# Tuning a minibinder against an integron-associated effector binding protein

The target is an integron-associated effector binding protein domain-containing protein from Bacillota, possibly just one domain of it.

Target sequence: MQTIIIVLDPGELVNPDLDLRYCVPDRIAELTNDSIRDNGYDYIDTEEHKPGPLMGIWLETEDAGENWPAVLNILQMEKFRGNDLSKSAKIYISDHEADDIENCVLVYPQ

Its site spans a strand carrying Tyr41, Asp42 and Tyr43, a patch around Pro10, Pro16, Leu18 and Arg21, and loops bearing Asp45, Pro53 and Asp99. The binder has 68 residues and three helices.

Starting binder: QNSDEKIRKYISFLKRVIEDLEEQIALIKSGKGGKRMRKKGAKYIESALRKIRKLRKKIKALLRELRQ

The predicted pose of the binder on its target:
């Protein structure tokens, strides 16, 4: 399994909402017919002078390099809890199971 | 006014993050919890408690900002 991580900064959102940790991966799985599936969430510490925490949404899929553009497209086409997540989200990928962003490659924004 | 409303929404969000972290700690201690949280176990609890302390300090600072 390969990894896609959506990183949200609640301080950049119009409507920061914990439901995002569930409704985002649920909708992605629905729209991709479970080819991109929910793999949990966690909060990511920021540097001491930055707003935090960030919200990390882990997704699993067979080919992250092929499938991550579908994730971005969904964030661009739909609002989640009133937020346009594509405005501030970052997307990281890995060709293996990755537990943190340090072992992943940033693919959005380019 | 819009700035104060944004800060209040953010404070409310941070308080809910603290609640979520506290719930996950309790679930892990009872042998339950989400997929990622269960894998980490005690390491998750230690990290979560540290995050809760940082969040409480952040909320306090934001509340001071609102009173100015």
């Amino acid at each position: 399994m390969q990894t896609i991580i959506i990183v949200l900064d609640p301080g950049e959102l119009v409507n920061p909402d914990l439901d995002l940790r569930y409704c985002v991966p649920d909708r992605i799985a629905e729209l991709t017919n479970d080819s991109i599936r929910d793999n949990g969430y966690d909060y990511i510490d920021t540097e001491e002078h930055k707003p935090g925490p960030l919200m990390g949404i882990w997704l699993e899929t067979e080919d992250a390099g092929e499938n991550w553009p579908a994730v971005l497209n969904i964030l661009q086409m739909e609002k989640f809890r009133g937020n346009d997540l594509s405005k501030s989200a970052k997307i990281y990928i890995s060709d293996h199971e990755a537990d943190d962003i340090e072992n992943c490659v940033l693919v959005y924004p380019q | 006014q819009n700035s104060d409303e944004k800060i209040r929404k953010y404070i409310s969000f941070l308080k809910r993050v603290i609640e979520d972290l506290e719930e996950q700690i309790a679930l892990i201690k009872s042998g339950k919890g989400g997929k990622r949280m269960r894998k980490k176990g005690a390491k998750y609890i230690e990290s979560a408690l540290r995050k809760i302390r940082k969040l409480r300090k952040k909320i306090k600072a934001l509340l001071r900002e609102l009173r100015q």

All structures and binding effects here are computed, and only experiments could confirm them.

## 1. K35R/K40E

Q: Is K35R/K40E preferred over the starting design?

A: No, the start is predicted to bind better. On binder helix 2, Arg35 loses Lys35's hydrogen bond to target Asn39, and Glu40 gives up the salt bridge to target Asp42. Binder Arg50 also loses its bridge to target Asp45. An acid probably suits this acidic surface poorly, but neither substitution is tested alone.

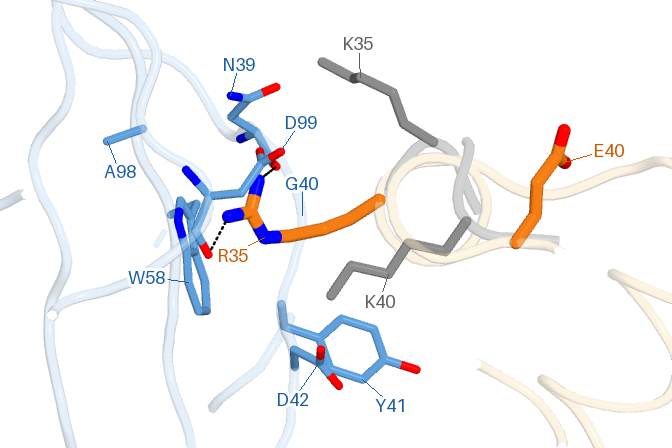
K35R/K40E, with old side chains gray, new ones orange, and target residues including Asn39 and Asp42 blue. Here and below, any dashes link polar atoms that lie close in one sampled model; some don't hold up in repeat predictions, and the text doesn't count them.

## 2. R36L/K54E

Q: Does R36L/K54E reduce binding?

A: No, predicted binding holds, and the start is retained. Binder Leu36 still lies against target Tyr41 and Trp58, without arginine's salt bridge to Asp99. Binder Glu54 brings a like charge near target Asp45. New packing by binder Lys40 and Tyr44 may offset these costs.

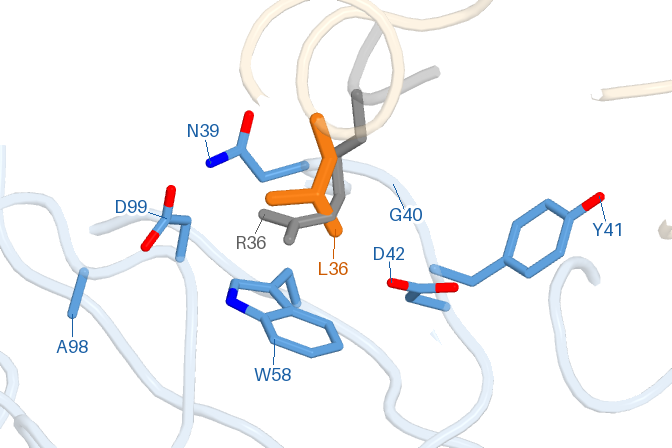
R36L beside target Tyr41, Trp58 and Asp99.

## 3. A42N

Q: Is A42N enhancing, neutral or detrimental for affinity?

A: Neutral in the prediction, so it is dropped. Neither alanine nor asparagine at this helix 3 position makes lasting contact with the target.

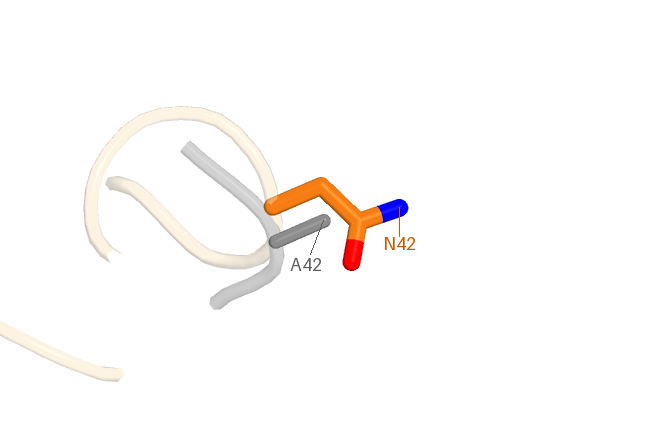
A42N, with no target residue near enough to draw.

## 4. D20L

Q: Would D20L engage the target better than the best design so far?

A: No, it is predicted to bind far worse. On binder helix 1, Asp20 forms a salt bridge with target Arg21 and hydrogen bonds with target Tyr41 and Tyr43. Leucine can make none of these, which probably explains why this candidate cannot be placed reliably on the target.

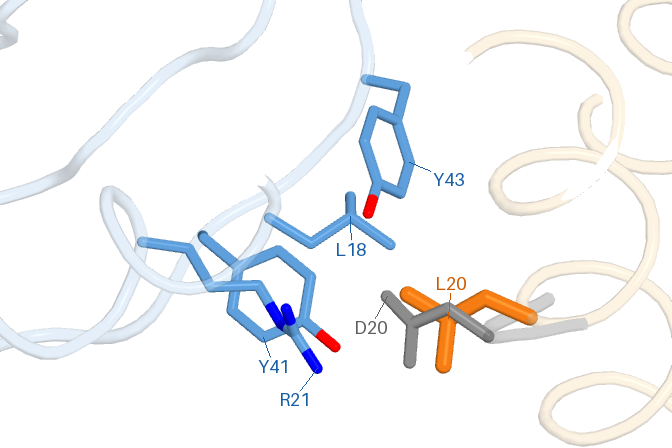
D20L among target Leu18, Arg21, Tyr41 and Tyr43.

## 5. K9Q/L55I

Q: Does K9Q/L55I weaken binding?

A: No, predicted binding increases, and both substitutions are carried forward. Binder Lys9 only grazes the target, whereas Gln9 hydrogen-bonds to the target's Val14 backbone and rests on its Pro16. Binder Ile55, like leucine, sits against target Pro53. Binder Lys51 and Lys54 also gain salt bridges to target Asp42 and Asp45, respectively. Either substitution could contribute.

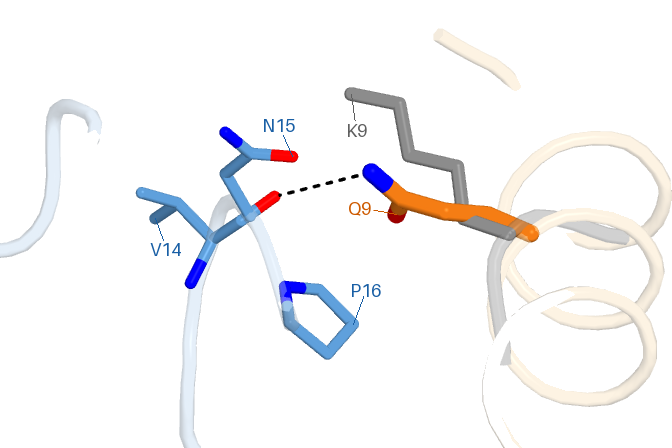
K9Q beside target Val14, Asn15 and Pro16.

## 6. I55P/K58E

Q: How should the effect of I55P/K58E be classified?

A: Strongly detrimental to computed affinity. Binder Pro55 still touches target Pro53, while Glu58 trades lysine's hydrogen bond to the target's Lys50 backbone for contact with Pro51. Binder Tyr10 and Arg50 lose polar contacts too. Proline may distort helix 3, though its effect is not isolated.

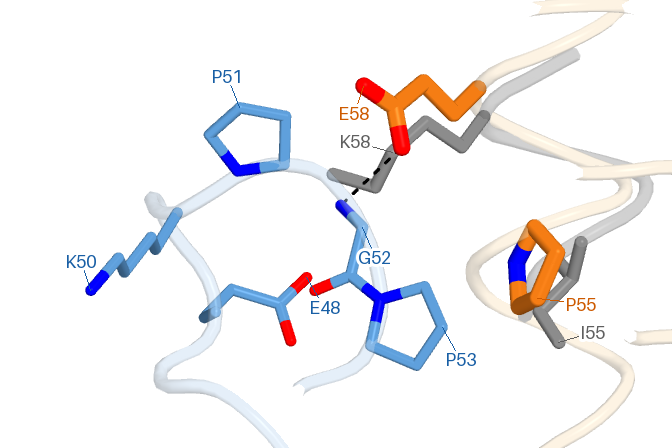
I55P/K58E along target Lys50, Pro51, Gly52 and Pro53.

## 7. R36Y/K39N

Q: Is R36Y/K39N preferred over the best design so far?

A: No, neither is predicted to bind better. Both binder positions lose salt bridges to target Asp99; Tyr36 instead meets target Tyr41, and Asn39 hydrogen-bonds to target Asp42. Binder Arg38 takes over at target Trp58 and Asp99, suggesting that helix 2 can compensate by rearranging.

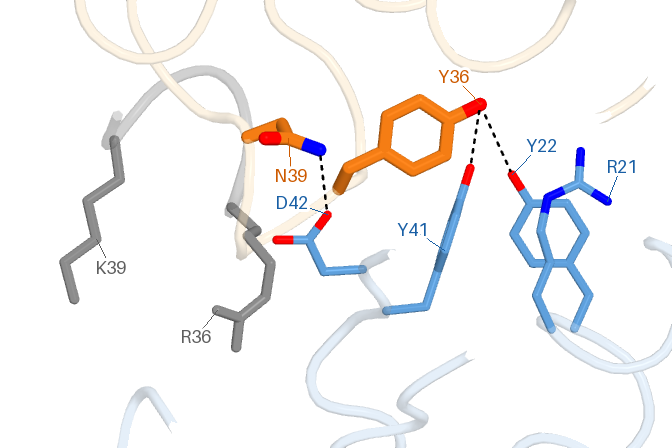
R36Y/K39N near target Tyr41 and Asp42, with the old binder laid onto the new pose.

## 8. V17E/R50K

Q: Does V17E/R50K reduce binding?

A: Yes, predicted binding falls sharply. Binder Glu17 still lies against target Tyr43, but puts a charge where valine offers a nonpolar surface, probably at the cost of shedding water. Binder Lys50 does not keep arginine's salt bridge to target Asp45, so both substitutions may matter.

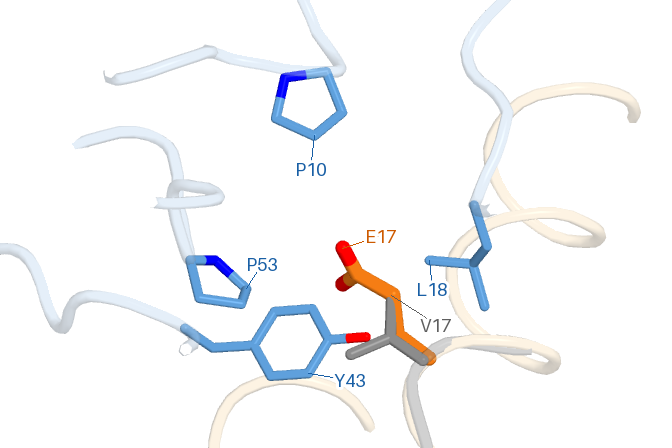
V17E near target Leu18, Tyr43 and Pro53.

## 9. F13M/K51R

Q: Is F13M/K51R enhancing, neutral or detrimental?

A: Detrimental to modelled affinity. Binder Phe13 covers target Pro10, Pro16, Asp17 and Leu18, while Met13 reaches only the prolines. Binder Arg51 adds a salt bridge to target Asp45 as binder Arg50 loses its own. Losing the broad ring is a plausible cause, but the substitutions are not separated.

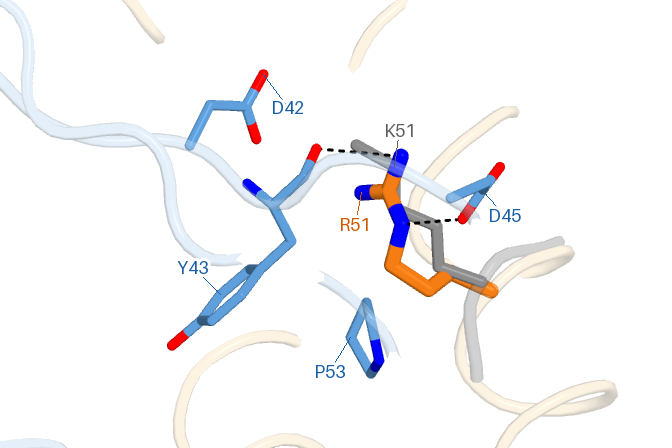
K51R beside target Asp42, Tyr43, Asp45 and Pro53.

## 10. K58R/L63K

Q: Would K58R/L63K be favored for engaging the target?

A: No, it is predicted to match the best design so far. Binder Arg58 merely brushes target Pro51, giving up lysine's contacts with target Lys50 and Gly52, which therefore seem dispensable. Binder position 63 stays out of the interface with either residue.

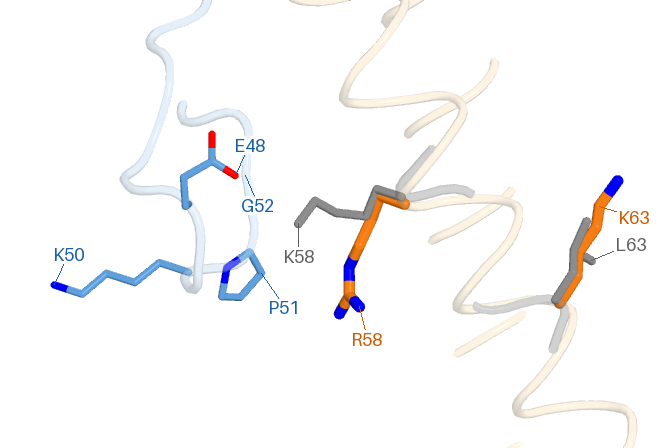
K58R/L63K with target Glu48, Lys50, Pro51 and Gly52.

## 11. K51M/K58M

Q: Does K51M/K58M weaken binding?

A: No, computed binding holds, though the candidate is not kept. Binder Met51 loses lysine's salt bridge to target Asp42 and hydrogen bond to the Tyr43 backbone, but nestles against target Tyr43, Ile44, Asp45 and Pro53. Binder Met58 contacts target Pro51 and Gly52. Nonpolar packing may replace what the polar contacts provide.

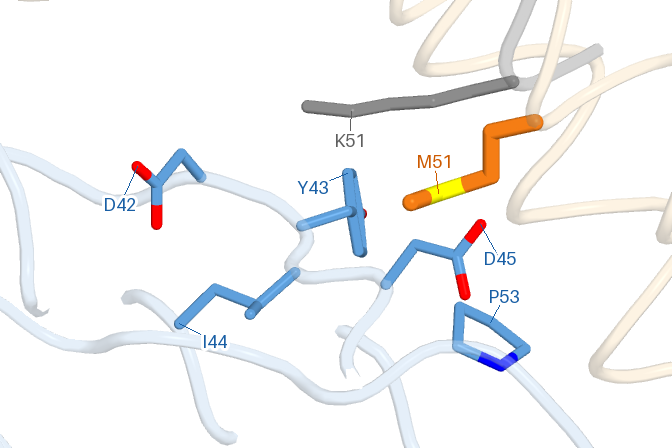
K51M beside target Tyr43, Ile44, Asp45 and Pro53.

## 12. V17K

Q: How does V17K rate for affinity?

A: Strongly detrimental in the prediction. Binder Val17 rests on target Tyr43, whereas the lysine candidate finds no dependable bound arrangement. Together with the glutamate candidate, this suggests that the position tolerates a long, charged side chain poorly, whatever its sign.

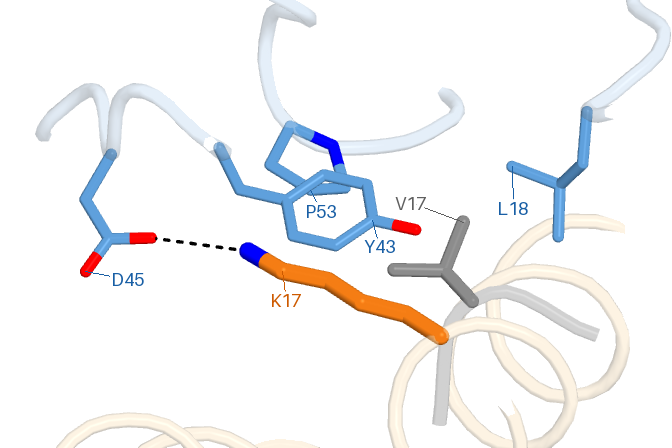
V17K near target Leu18, Tyr43 and Asp45.

## 13. F13H

Q: Is F13H preferred over the best design so far?

A: No, predicted binding is about equal. Binder His13 keeps contact with target Pro10 and Pro16 and loses Asp17 and Leu18, but hydrogen-bonds to the target's Pro16 backbone. That bond may compensate for the smaller ring.

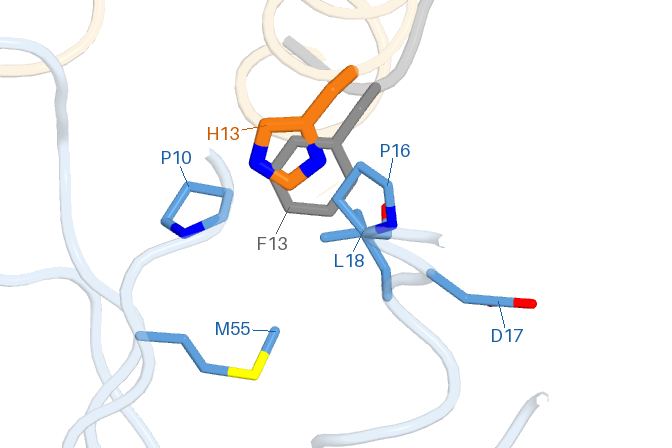
F13H among target Pro10, Pro16, Asp17 and Leu18.

## 14. K58D

Q: Does K58D reduce binding?

A: No, predicted binding increases, and Asp58 is carried forward. Binder Lys58 hydrogen-bonds to the target backbone at Lys50; Asp58 does so at Gly52 and leans on target Pro51. Binder Tyr10 shifts its hydrogen bond from the target's Gly52 to Pro51, and binder Lys51 switches its salt bridge from target Asp42 to Asp45. A short acceptor seems to fit this loop's backbone better than a long donor.

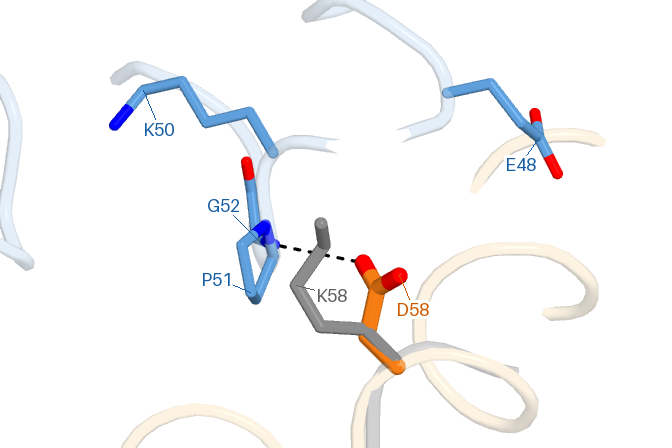
K58D beside target Lys50, Pro51 and Gly52.

## 15. Q9L/G34S

Q: Is Q9L/G34S enhancing, neutral or detrimental?

A: Neutral for predicted affinity, and not kept. Binder Leu9 loses glutamine's contacts with target Val14 and Pro16, and binder loop position 34 makes no lasting contact either way. The contacts do not explain why the loss is tolerated, but it cautions against crediting Gln9 alone for the earlier gain.

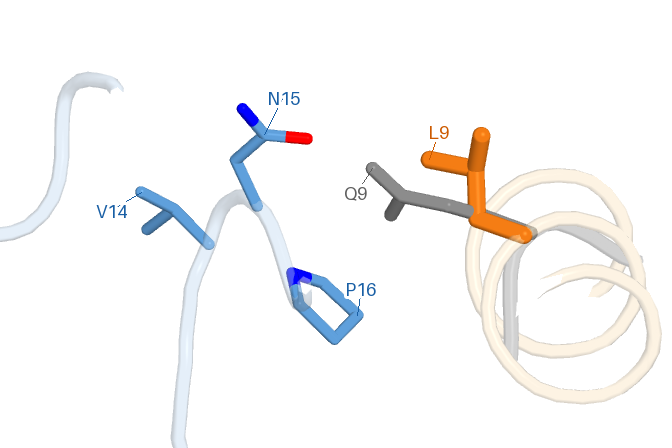
Q9L near target Val14, Asn15 and Pro16.

## 16. F13Y

Q: Would F13Y engage the target better than the best design so far?

A: No, they are expected to bind about equally, so the candidate is set aside. Binder Tyr13 covers target Pro10, Pro16, Asp17 and Leu18 just as phenylalanine does, and its hydroxyl adds no hydrogen bond to the target.

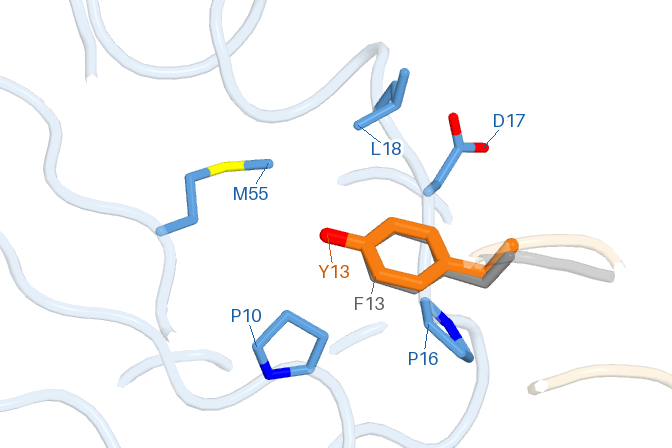
F13Y among target Pro10, Pro16, Asp17 and Leu18.

## 17. F13K/R36K

Q: Does F13K/R36K weaken binding?

A: Yes, predicted binding drops greatly. Of the ring's partners, binder Lys13 retains only target Pro16, and nearby binder Lys6 and Gln9 lose their hydrogen bonds to the target backbone. Binder Lys36 keeps target Trp58 but loses the bridge to Asp99. Other candidates tolerate replacing Arg36, so Lys13 is the likelier cause, though unproven.

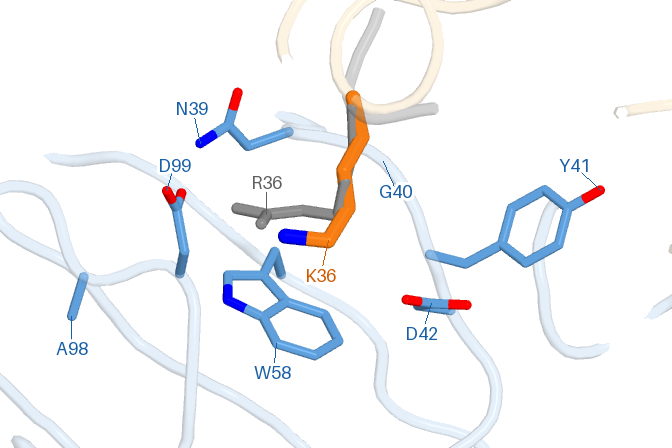
R36K beside target Gly40, Trp58 and Asp99.

## 18. F13Y/Q24N

Q: How should the effect of F13Y/Q24N be classified?

A: Enhancing for predicted affinity, and both substitutions are kept. Binder Tyr13 preserves the ring contacts. Further along helix 1, Gln24 hardly reaches target Tyr41, whereas the shorter Asn24 hydrogen-bonds to it; binder Asp20 also gains contact with target Leu18. Because F13Y alone is neutral, the gain probably comes from Asn24, alone or in concert with Tyr13.

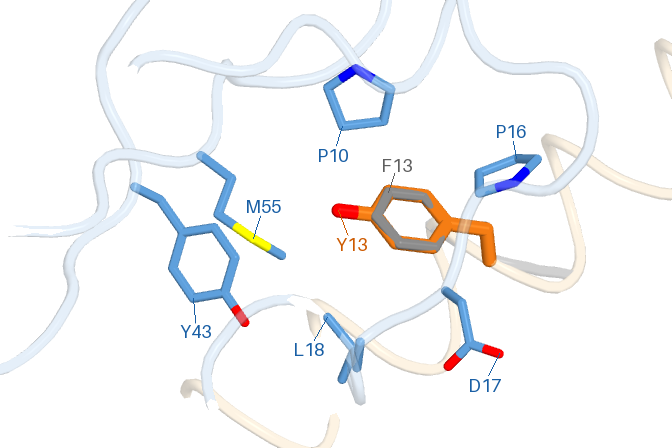
F13Y with target Pro10, Pro16, Leu18 and Tyr43.

## What this target wants

The best design overall carries K9Q/F13Y/Q24N/L55I/K58D. It is predicted to bind far better than the start, with a confidently modelled interface.

Final binder: QNSDEKIRQYISYLKRVIEDLEENIALIKSGKGGKRMRKKGAKYIESALRKIRKIRKDIKALLRELRQ

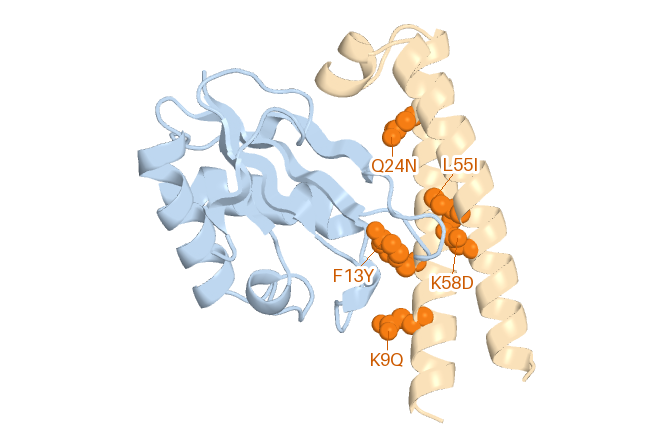
The final complex, with the target pale blue, the binder pale orange, and side chains that differ from the start as orange spheres.

On binder helix 1, the predictions favor an aromatic ring at 13 over the target's Pro10 and Pro16, a compact nonpolar residue at 17 against target Tyr43, and Asp20 linking target Arg21, Tyr41 and Tyr43. Binder Asn24 appears to extend that polar network.

On binder helix 3, they favor a branched nonpolar residue at 55 against target Pro53 and aspartate at 58 against the target's Gly52 backbone. Basic residues on helices 2 and 3 complement target Asp42, Asp45 and Asp99, although binder positions 36 and 51 also accept uncharged packing residues in the pairs tested.

The predictions argue most directly against leucine at binder position 20 and lysine at 17. Paired substitutions also warn, less conclusively, against glutamate at 17 or 40, losing the ring at 13, and proline within helix 3.